Designing an Antibody Fv Against a Streptomyces MerR Family Regulator

The target is a MerR family transcriptional regulator from Streptomyces, possibly one domain of it: MTHLLTVTEVAARSDLSTSAVRYYERLGLLTAHDRVRGSHRRFDEAVLGRLRFIRSAQHLGLSLAEITELMSVRDGAPVPRAEHVLRRHLGRLEAAMALLQELQQEMSTLLVLHMSASVSTVHVQRPSWRS

The starting antibody Fv is: VH: EVHLVESGGGLVQPGRSLRLSCAASGFTLGFYAMHWVRQAPGKGLEWVSDIRGYNNIIGYADSVKGRFTVSRDNAKNSLYLQMNSLRGEDTAIYYCAKLHEGFPGAIDHEDAVWGQGTTVTVSS VL: DIQMTQSPILLSASVGDRVTITCRASQSVDNDLNWYQQRTNGSPRLLIYAASNLYSGVPSRFSGSGSGTDFTLTINSLQPDDEADYYCQQQYYPSRYTFGAGTRLEIK

The predicted pose of the binder on its target:
């Protein structure tokens, strides 16, 4: 039997506030296991992986609408153009990765240049033998 | 530029049916939770029903459960409320709304959007 | 369903006054509480979300406070345009939202 989690436990396990967990629930992206009972709703542990996916997509700049499309495909909903949806978002992901690689290369170059400037500064400050 | 426009209100006799429509423009309504909220003459706001964007979970207020059915047509970017077995107490202005579901720090700040309302009068 | 009890039902005040409207939930709704303004013949307008956060475009003289079961809307330096009905609304329970019965604010 899967262990059921409170809103507080989901939040802690996902490094989110309880407000954030309730927000995703209000959007319909999470569904409580026993929400009909009313007083303390519980969630299946599977919501943790679900939240990780949603947050990763948001960090990549996907809108809530785009995340909803992806979640529909992920959940096996009848999406008539599912292949097109996946290819579009995969293409965006690949383009974003290329841009991040370019940024990483530029930052690495800047770090080398800064270290060269710092070495020159350290060299100028190199102690003499009795200074 | 973002609008919700309700239509389909009118005068009907008790026991009859009426279908309200809500057309959205400027956003894709199928991605958001959409709500029906009503207001009887001289009274306050009463939440009636919603349909959530992602999982299509539907809620109804107890006063309308079993009589009203909310639905959505994404191709027409429209929300509907089928009202059956109408009663005098269903007389109200009916609003279509996209409510603000967020909190401070949410990445997606949503605008709250309300229509102008459509009037339903149930009278013999 | 969670009952939302507003007080007072009717409030009369003058321009420049500081007014307070309260909302009590029958069960904790944490901070999932919104405040709305509705002017005569108008649609509702969101003022405050998540108990205390000012919605975009709303004047800073409006503020909200509280959590759990007791909430307050405060209007500092009342203006003539603030004459309206005010409602609290909880969204703690998805697909079971409820509004308070409302507070009418009249300007003398």
């Amino acid at each position: 039997m899967t262990h059921l989690l409170t809103v507080t436990e989901v939040a802690a396990r996902s490094d989110l506030s309880t407000s954030a967990v309730r927000y995703y629930e209000r959007l319909g992206l999470l569904t409580a296991h026993d929400r009909v009972r009313g007083s303390h709703r519980r969630f299946d542990e599977a919501v943790l992986g679900r939240l990780r996916f949603i947050r990763s997509a948001q960090h990549l700049g996907l809108s809530l609408a785009e995340i909803t499309e992806l979640m529909s495909v992920r959940d096996g909903a009848p999406v008539p153009r599912a292949e097109h949806v996946l290819r579009r978002h995969l293409g965006r992901l690949e383009a974003a990765m290329a841009l991040l690689q370019e940024l990483q290369q530029e930052m690495s170059t800047l770090l080398v240049l800064h270290m060269s400037a710092s070495v020159s500064t350290v060299h100028v400050q190199r102690p003499s033998w009795r200074s | 530029e973002v609008h919700l426009v309700e239509s389909g209100g009118g005068l009907v006799q008790p026991g009859r049916s009426l279908r309200l429509s809500c057309a959205a423009s400027g956003f894709t309504l199928g991605f958001y939770a959409m709500h029906w909220v009503r207001q009887a003459p001289g009274k306050g706001l009463e939440w009636v029903s919603d349909i959530r964007g992602y999982n299509n979970i539907i809620g109804y207020a107890d006063s309308v459960k079993g009589r009203f059915t909310v639905s959505r047509d994404n191709a027409k970017n429209s929300l509907y409320l089928q009202m059956n077995s109408l009663r005098g107490e269903d007389t109200a202005i009916y609003y279509c709304a996209k409510l603000h579901e967020g909190f401070p720090g949410a990445i997606d700040h949503e605008d709250a959007v309300w229509g102008q309302g459509t009037t339903v009068t149930v009278s013999s | 369903d969670i009952q939302m009890t507003q007080s007072p039902i009717l409030l009369s005040a003058s321009v420049g006054d500081r007014v307070t409207i309260t909302c009590r939930a029958s069960q904790s709704v944490d901070n999932d509480l919104n405040w709305y303004q509705q002017r005569t013949n108008g649609s509702p307008r969101l003022l405050i979300y998540a108990a205390s956060n000012l919605y975009s475009g709303v004047p800073s003289r409006f503020s909200g406070s509280g959590s759990g079961t007791d909430f307050t809307l405060t209007i500092n330096s009342l203006q003539p345009d603030d004459e309206a009905d005010y409602y609290c609304q909880q969204q703690y329970y998805p697909s079971r939202y409820t509004f308070g019965a409302g507070t009418r604010l009249e300007i003398k």

Numbering runs sequentially along each chain, without an antibody scheme. Every structure and binding outcome here is computed; none is measured.

The site is mostly helical. Heavy CDR-H2 lies against target G28, L29, T31 and the helix from T68 to D75, with CDR-H1 nearby at target A65 and T68. CDR-H3 covers target S19, A20, Y23 and R26 and reaches Q58 and L64. The light chain meets target arginines R22, R26 and R41. Each variant is made from, and compared with, the best design so far: the incumbent.

Q: Heavy Y54 lies between target G28 and the T68 to D75 helix, heavy E101 meets target R26, and light Y92 rests on target R22 and R41. Which direction does binding move with heavy Y54L + heavy E101W + light Y92E?

A: Sharply downward, in the prediction. No reliable pose emerges, so contacts cannot tell us which mutation is responsible.

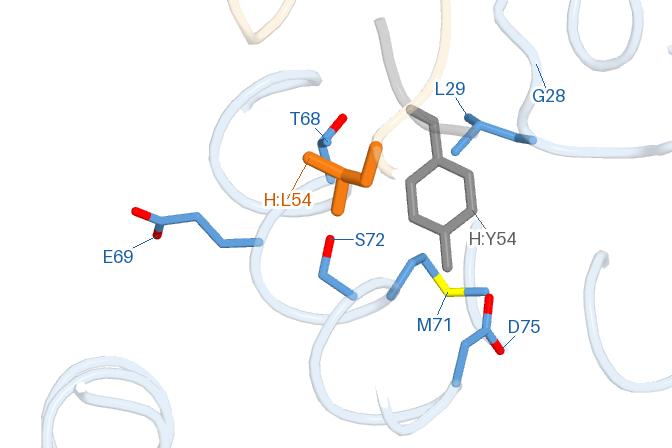
Heavy Y54L, overlaid on the earlier pose, with target G28, L29, T68, E69, M71, S72 and D75; in close-ups the old side chain is gray, the new one orange and the target blue. Each close-up shows one of several predicted models, with close polar atoms joined by dashes; only those that persist from model to model count as bonds in the text.

Q: Heavy R52 grazes target R26 and G28, heavy E101 hydrogen-bonds through its backbone to target R26, and light P94 sits against target E25. Would you call heavy R52Y + heavy E101D + light P94F a stronger or weaker binder?

A: Far weaker, as modelled. The complex is again too uncertain to interpret.

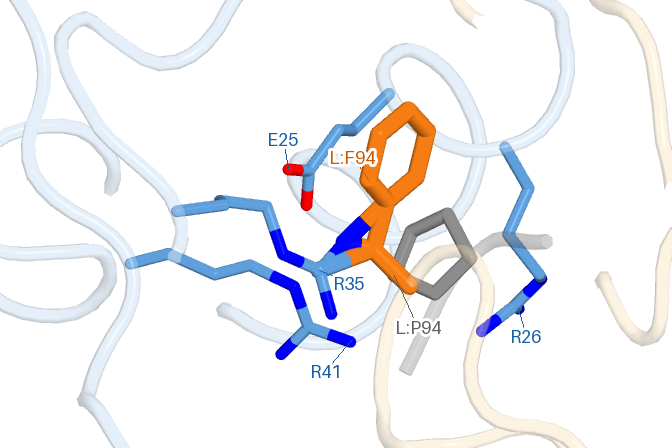
Light P94F with target E25, R26, R35 and R41.

Q: Consider heavy R52F alone, at that CDR-H2 position skimming target R26 and G28. Is it worth it?

A: Probably not; binding is predicted to fall steeply, with no dependable pose. Both variants with a ring here fare badly, so the arginine may support the loop, or a ring may not fit.

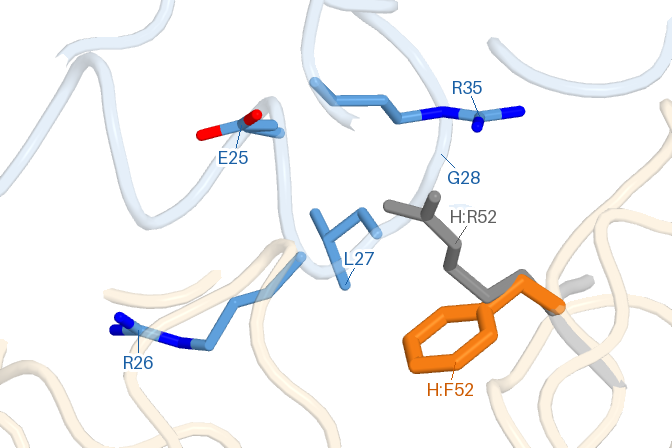
Heavy R52F, overlaid on the earlier pose, with target E25, R26, L27, G28 and R35.

Q: Heavy F31, in CDR-H1, leans on target A65 and T68. Would F31L strengthen the grip?

A: Yes, predicted binding strengthens, and this variant becomes the incumbent. Leucine keeps those contacts and adds target L64. Backbone hydrogen bonds also appear from heavy G53 to target L27 and from heavy G105 to target Q58. The smaller hydrophobic side chain probably lets the loops settle closer.

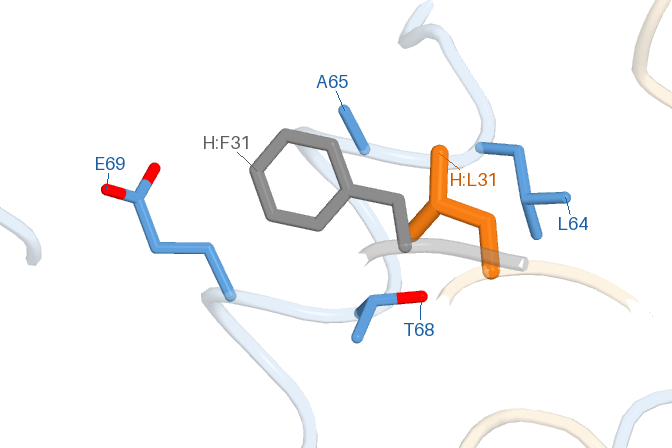
Heavy F31L with target L64, A65, T68 and E69.

Q: In CDR-H3, heavy E101 now touches target Y23 and forms a salt bridge with R26. Heavy F103 covers target S19, A20 and Y23, and the heavy G105 backbone bonds to target Q58. Where does binding go with heavy E101Q + F103Y + G105D?

A: Upward, by the prediction, so these join heavy F31L in the incumbent. Glutamine gives up the salt bridge but keeps target Y23 and the backbone bond to R26. Tyrosine covers the same patch as before, and aspartate only brushes target Q58. The contacts do not explain the gain, and no single mutation can take credit.

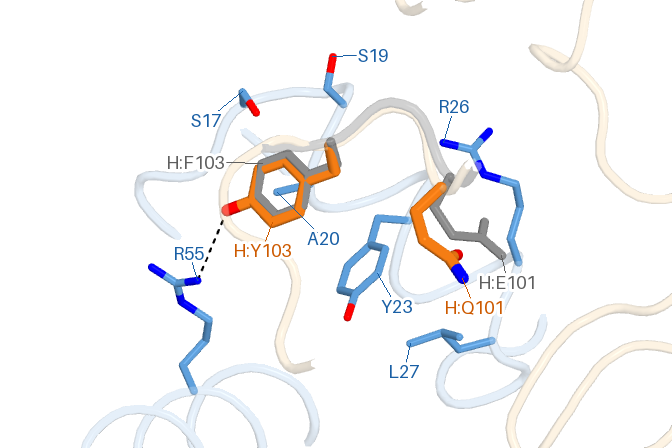
Heavy F103Y + E101Q with target S17, S19, A20, Y23, R26, L27 and R55.

Q: Heavy Y54 packs broadly and hydrogen-bonds to target D75 and the backbones of L27, M71 and S72. Heavy A106 touches target Y23, while heavy D108 grazes target Y23 and L64. Is heavy Y54L + A106N + D108N stronger or weaker?

A: Much weaker, as computed. Leucine reaches only target T68 and S72, neither new asparagine holds a contact, and heavy N55 loses its bond to target T31. Losing the tyrosine plausibly contributes, though it is not isolated here.

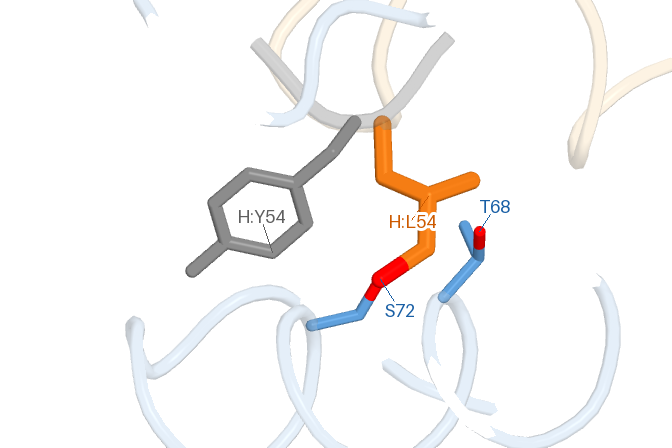
Heavy Y54L, with the old binder overlaid on the new pose, beside target T68 and S72.

Q: Heavy Y54F removes just the hydroxyl from the ring lying by target M71, S72 and D75. Is it worth making?

A: Probably not; binding is expected to fall. Most packing survives, as does the backbone bond to target L27, but the hydrogen bonds to target M71, S72 and D75 vanish. This spot seems to need a polar tip on the ring.

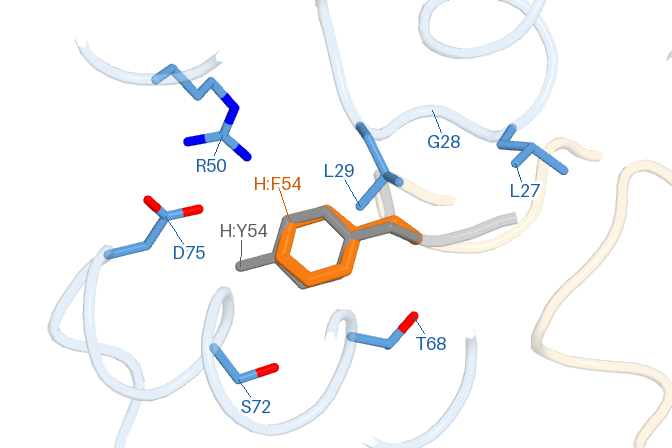
Heavy Y54F with target L27, G28, L29, R50, T68, S72 and D75.

Q: Heavy I58, in CDR-H2, has no lasting contact with the target. Would I58K tighten the grip?

A: No, predicted binding stays roughly where it is, and the incumbent stands. Lysine finds no partner either, presumably being too distant for its charge to matter.

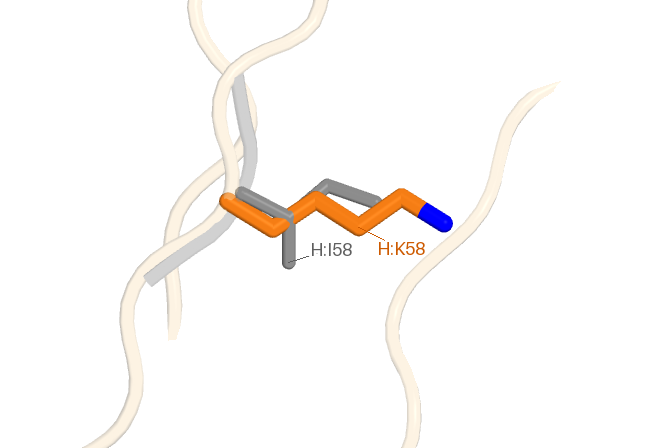
Heavy I58K, with no target residue close enough to draw.

Q: Heavy Y54 spans target G28 and the helix carrying D75, heavy N55 hydrogen-bonds to target G28 and T31, and light D32 pairs with target R22 and R26. Which way does binding move with heavy Y54N + heavy N55R + light D32E?

A: Far downward, in the model, and the pose shifts. Asparagine bonds to target D75 but packs only against S72 and A77. Arginine lets go of target G28 and T31, while glutamate preserves the salt bridges. That suggests, without proving, that the damage lies in CDR-H2.

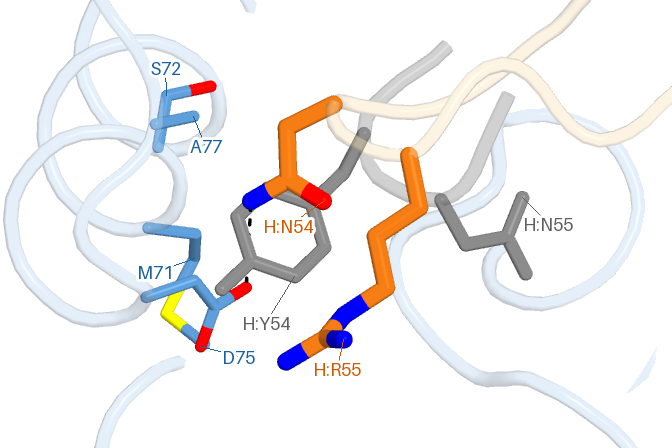
Heavy Y54N + N55R, with the old binder overlaid on the new pose, beside target M71, S72, D75 and A77.

Q: Light Y93, in CDR-L3, now just brushes target S39. Would Y93D give a stronger or weaker binder?

A: Neither; predicted binding is comparable, and the mutation is not kept. Aspartate hydrogen-bonds to the target G38 backbone, perhaps gaining no more than it gives up in bonds to water.

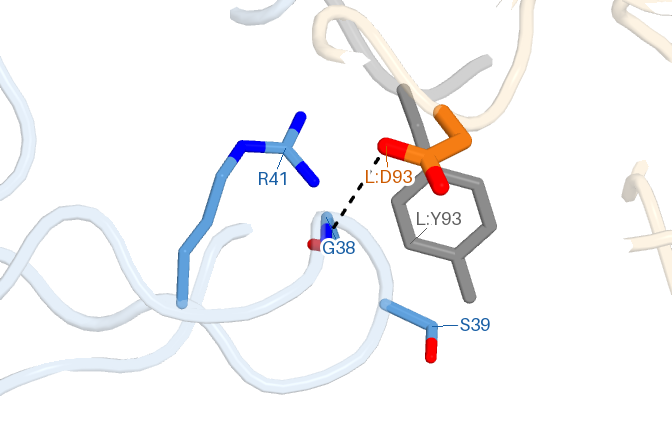
Light Y93D with target G38, S39 and R41.

Q: Light Y97, also in CDR-L3, scarcely reaches target R26. Is Y97L worth it?

A: Not for binding; little change is expected, so the incumbent stays. Leucine makes no stable contact. Light D32 loses its salt bridge to target R26 while heavy D105 gains one to target R55, and such changes may offset each other.

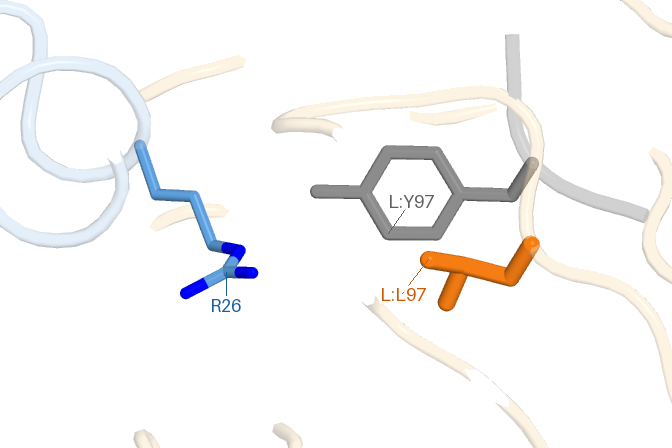
Light Y97L with target R26.

Q: Heavy Y54 nestles against target G28, L29, T68, M71, S72 and D75. Would Y54I strengthen its hold?

A: No, the modelled grip weakens. Isoleucine touches only target S72 and D75, without hydrogen bonds, and heavy N55 loses target T31. A short, branched side chain apparently cannot span the site.

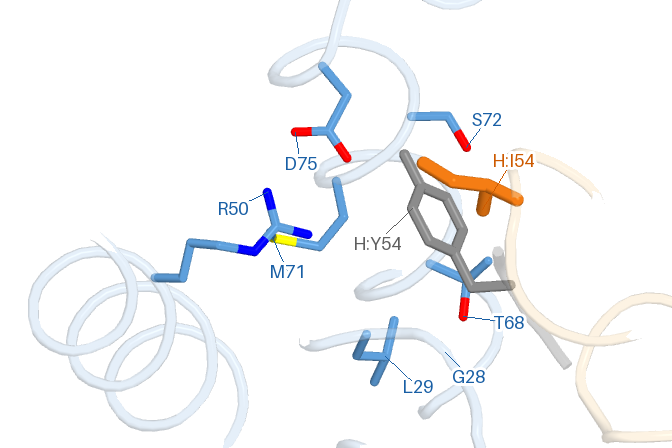
Heavy Y54I with target G28, L29, R50, T68, M71, S72 and D75.

Q: Heavy Y54 hydrogen-bonds to target D75, and serine also carries a hydroxyl. Which direction does binding take with Y54S?

A: Downward, as predicted. Serine does bond to target D75, but packs only against S72. Taken with heavy Y54F, this suggests that ring and hydroxyl are needed together.

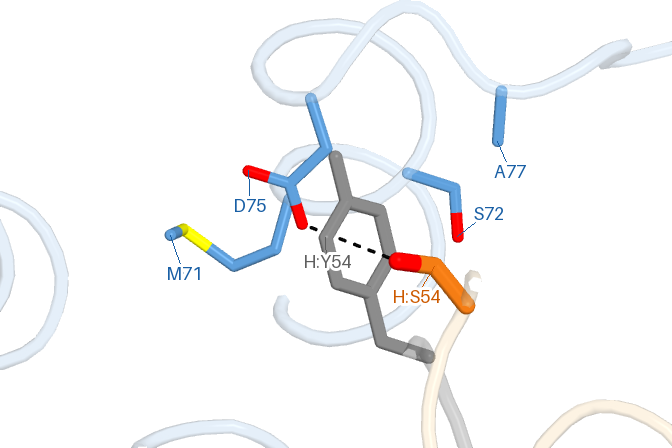
Heavy Y54S, with the old binder overlaid on the new pose, beside target M71, S72, D75 and A77.

Q: Heavy Y54 bridges the target's G28 loop and D75 helix, heavy D105 grazes target Q58, and light Y93 grazes target S39. Would you call heavy Y54H + heavy D105W + light Y93H stronger or weaker?

A: Far weaker, by the prediction. Heavy H54 keeps target M71, S72 and D75 but loses G28, L29 and T68, and the other new residues find no steady partner. The smaller ring may fall short, though the blame cannot be apportioned.

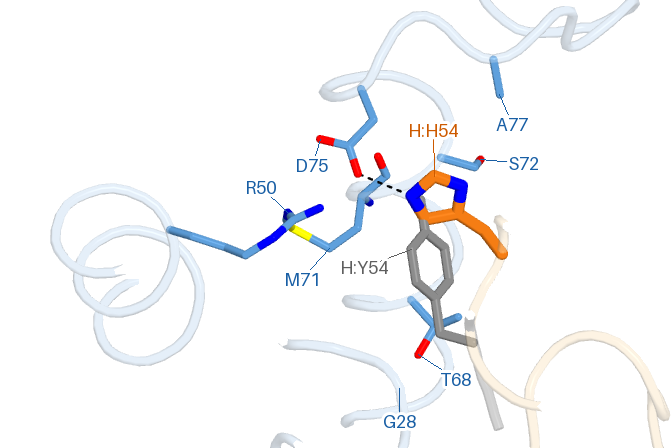
Heavy Y54H with target G28, R50, T68, M71, S72, D75 and A77.

The best design overall is heavy F31L + E101Q + F103Y + G105D, with the light chain unchanged. It is predicted to bind better than the start, with moderate confidence in its interface: VH: EVHLVESGGGLVQPGRSLRLSCAASGFTLGLYAMHWVRQAPGKGLEWVSDIRGYNNIIGYADSVKGRFTVSRDNAKNSLYLQMNSLRGEDTAIYYCAKLHQGYPDAIDHEDAVWGQGTTVTVSS VL: DIQMTQSPILLSASVGDRVTITCRASQSVDNDLNWYQQRTNGSPRLLIYAASNLYSGVPSRFSGSGSGTDFTLTINSLQPDDEADYYCQQQYYPSRYTFGAGTRLEIK

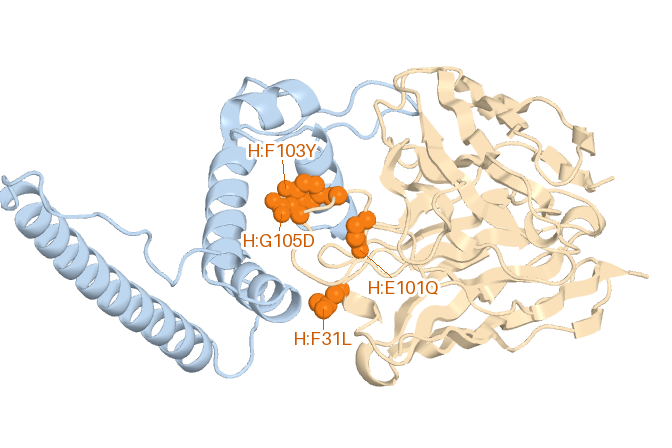
The final complex, target pale blue and binder pale orange, with side chains that differ from the start as orange spheres.

What, then, does this target want? The predictions favor tyrosine at heavy 54, with a ring to span from target G28 and L29 to the T68 helix and a hydroxyl to bond near D75. Beside it, heavy N55 supplies a small polar partner for target G28 and T31. They prefer leucine to phenylalanine at heavy 31, against target L64, A65 and T68. They also favor heavy Q101, Y103 and D105 as a set, in a loop that wraps target Y23 and places hydrophobic heavy I107 against target Y24, L64 and I67. Acidic light D30 and D32 meet target R22, and light D32 also meets target R26, though no variant removes their charge.

The predictions argue against replacing heavy Y54 with a side chain offering only packing or only polarity, and against an aromatic ring at heavy 52, however slight that arginine's contacts look. They show no gain from the single mutations at the fringe, at heavy 58, light 93 and light 97.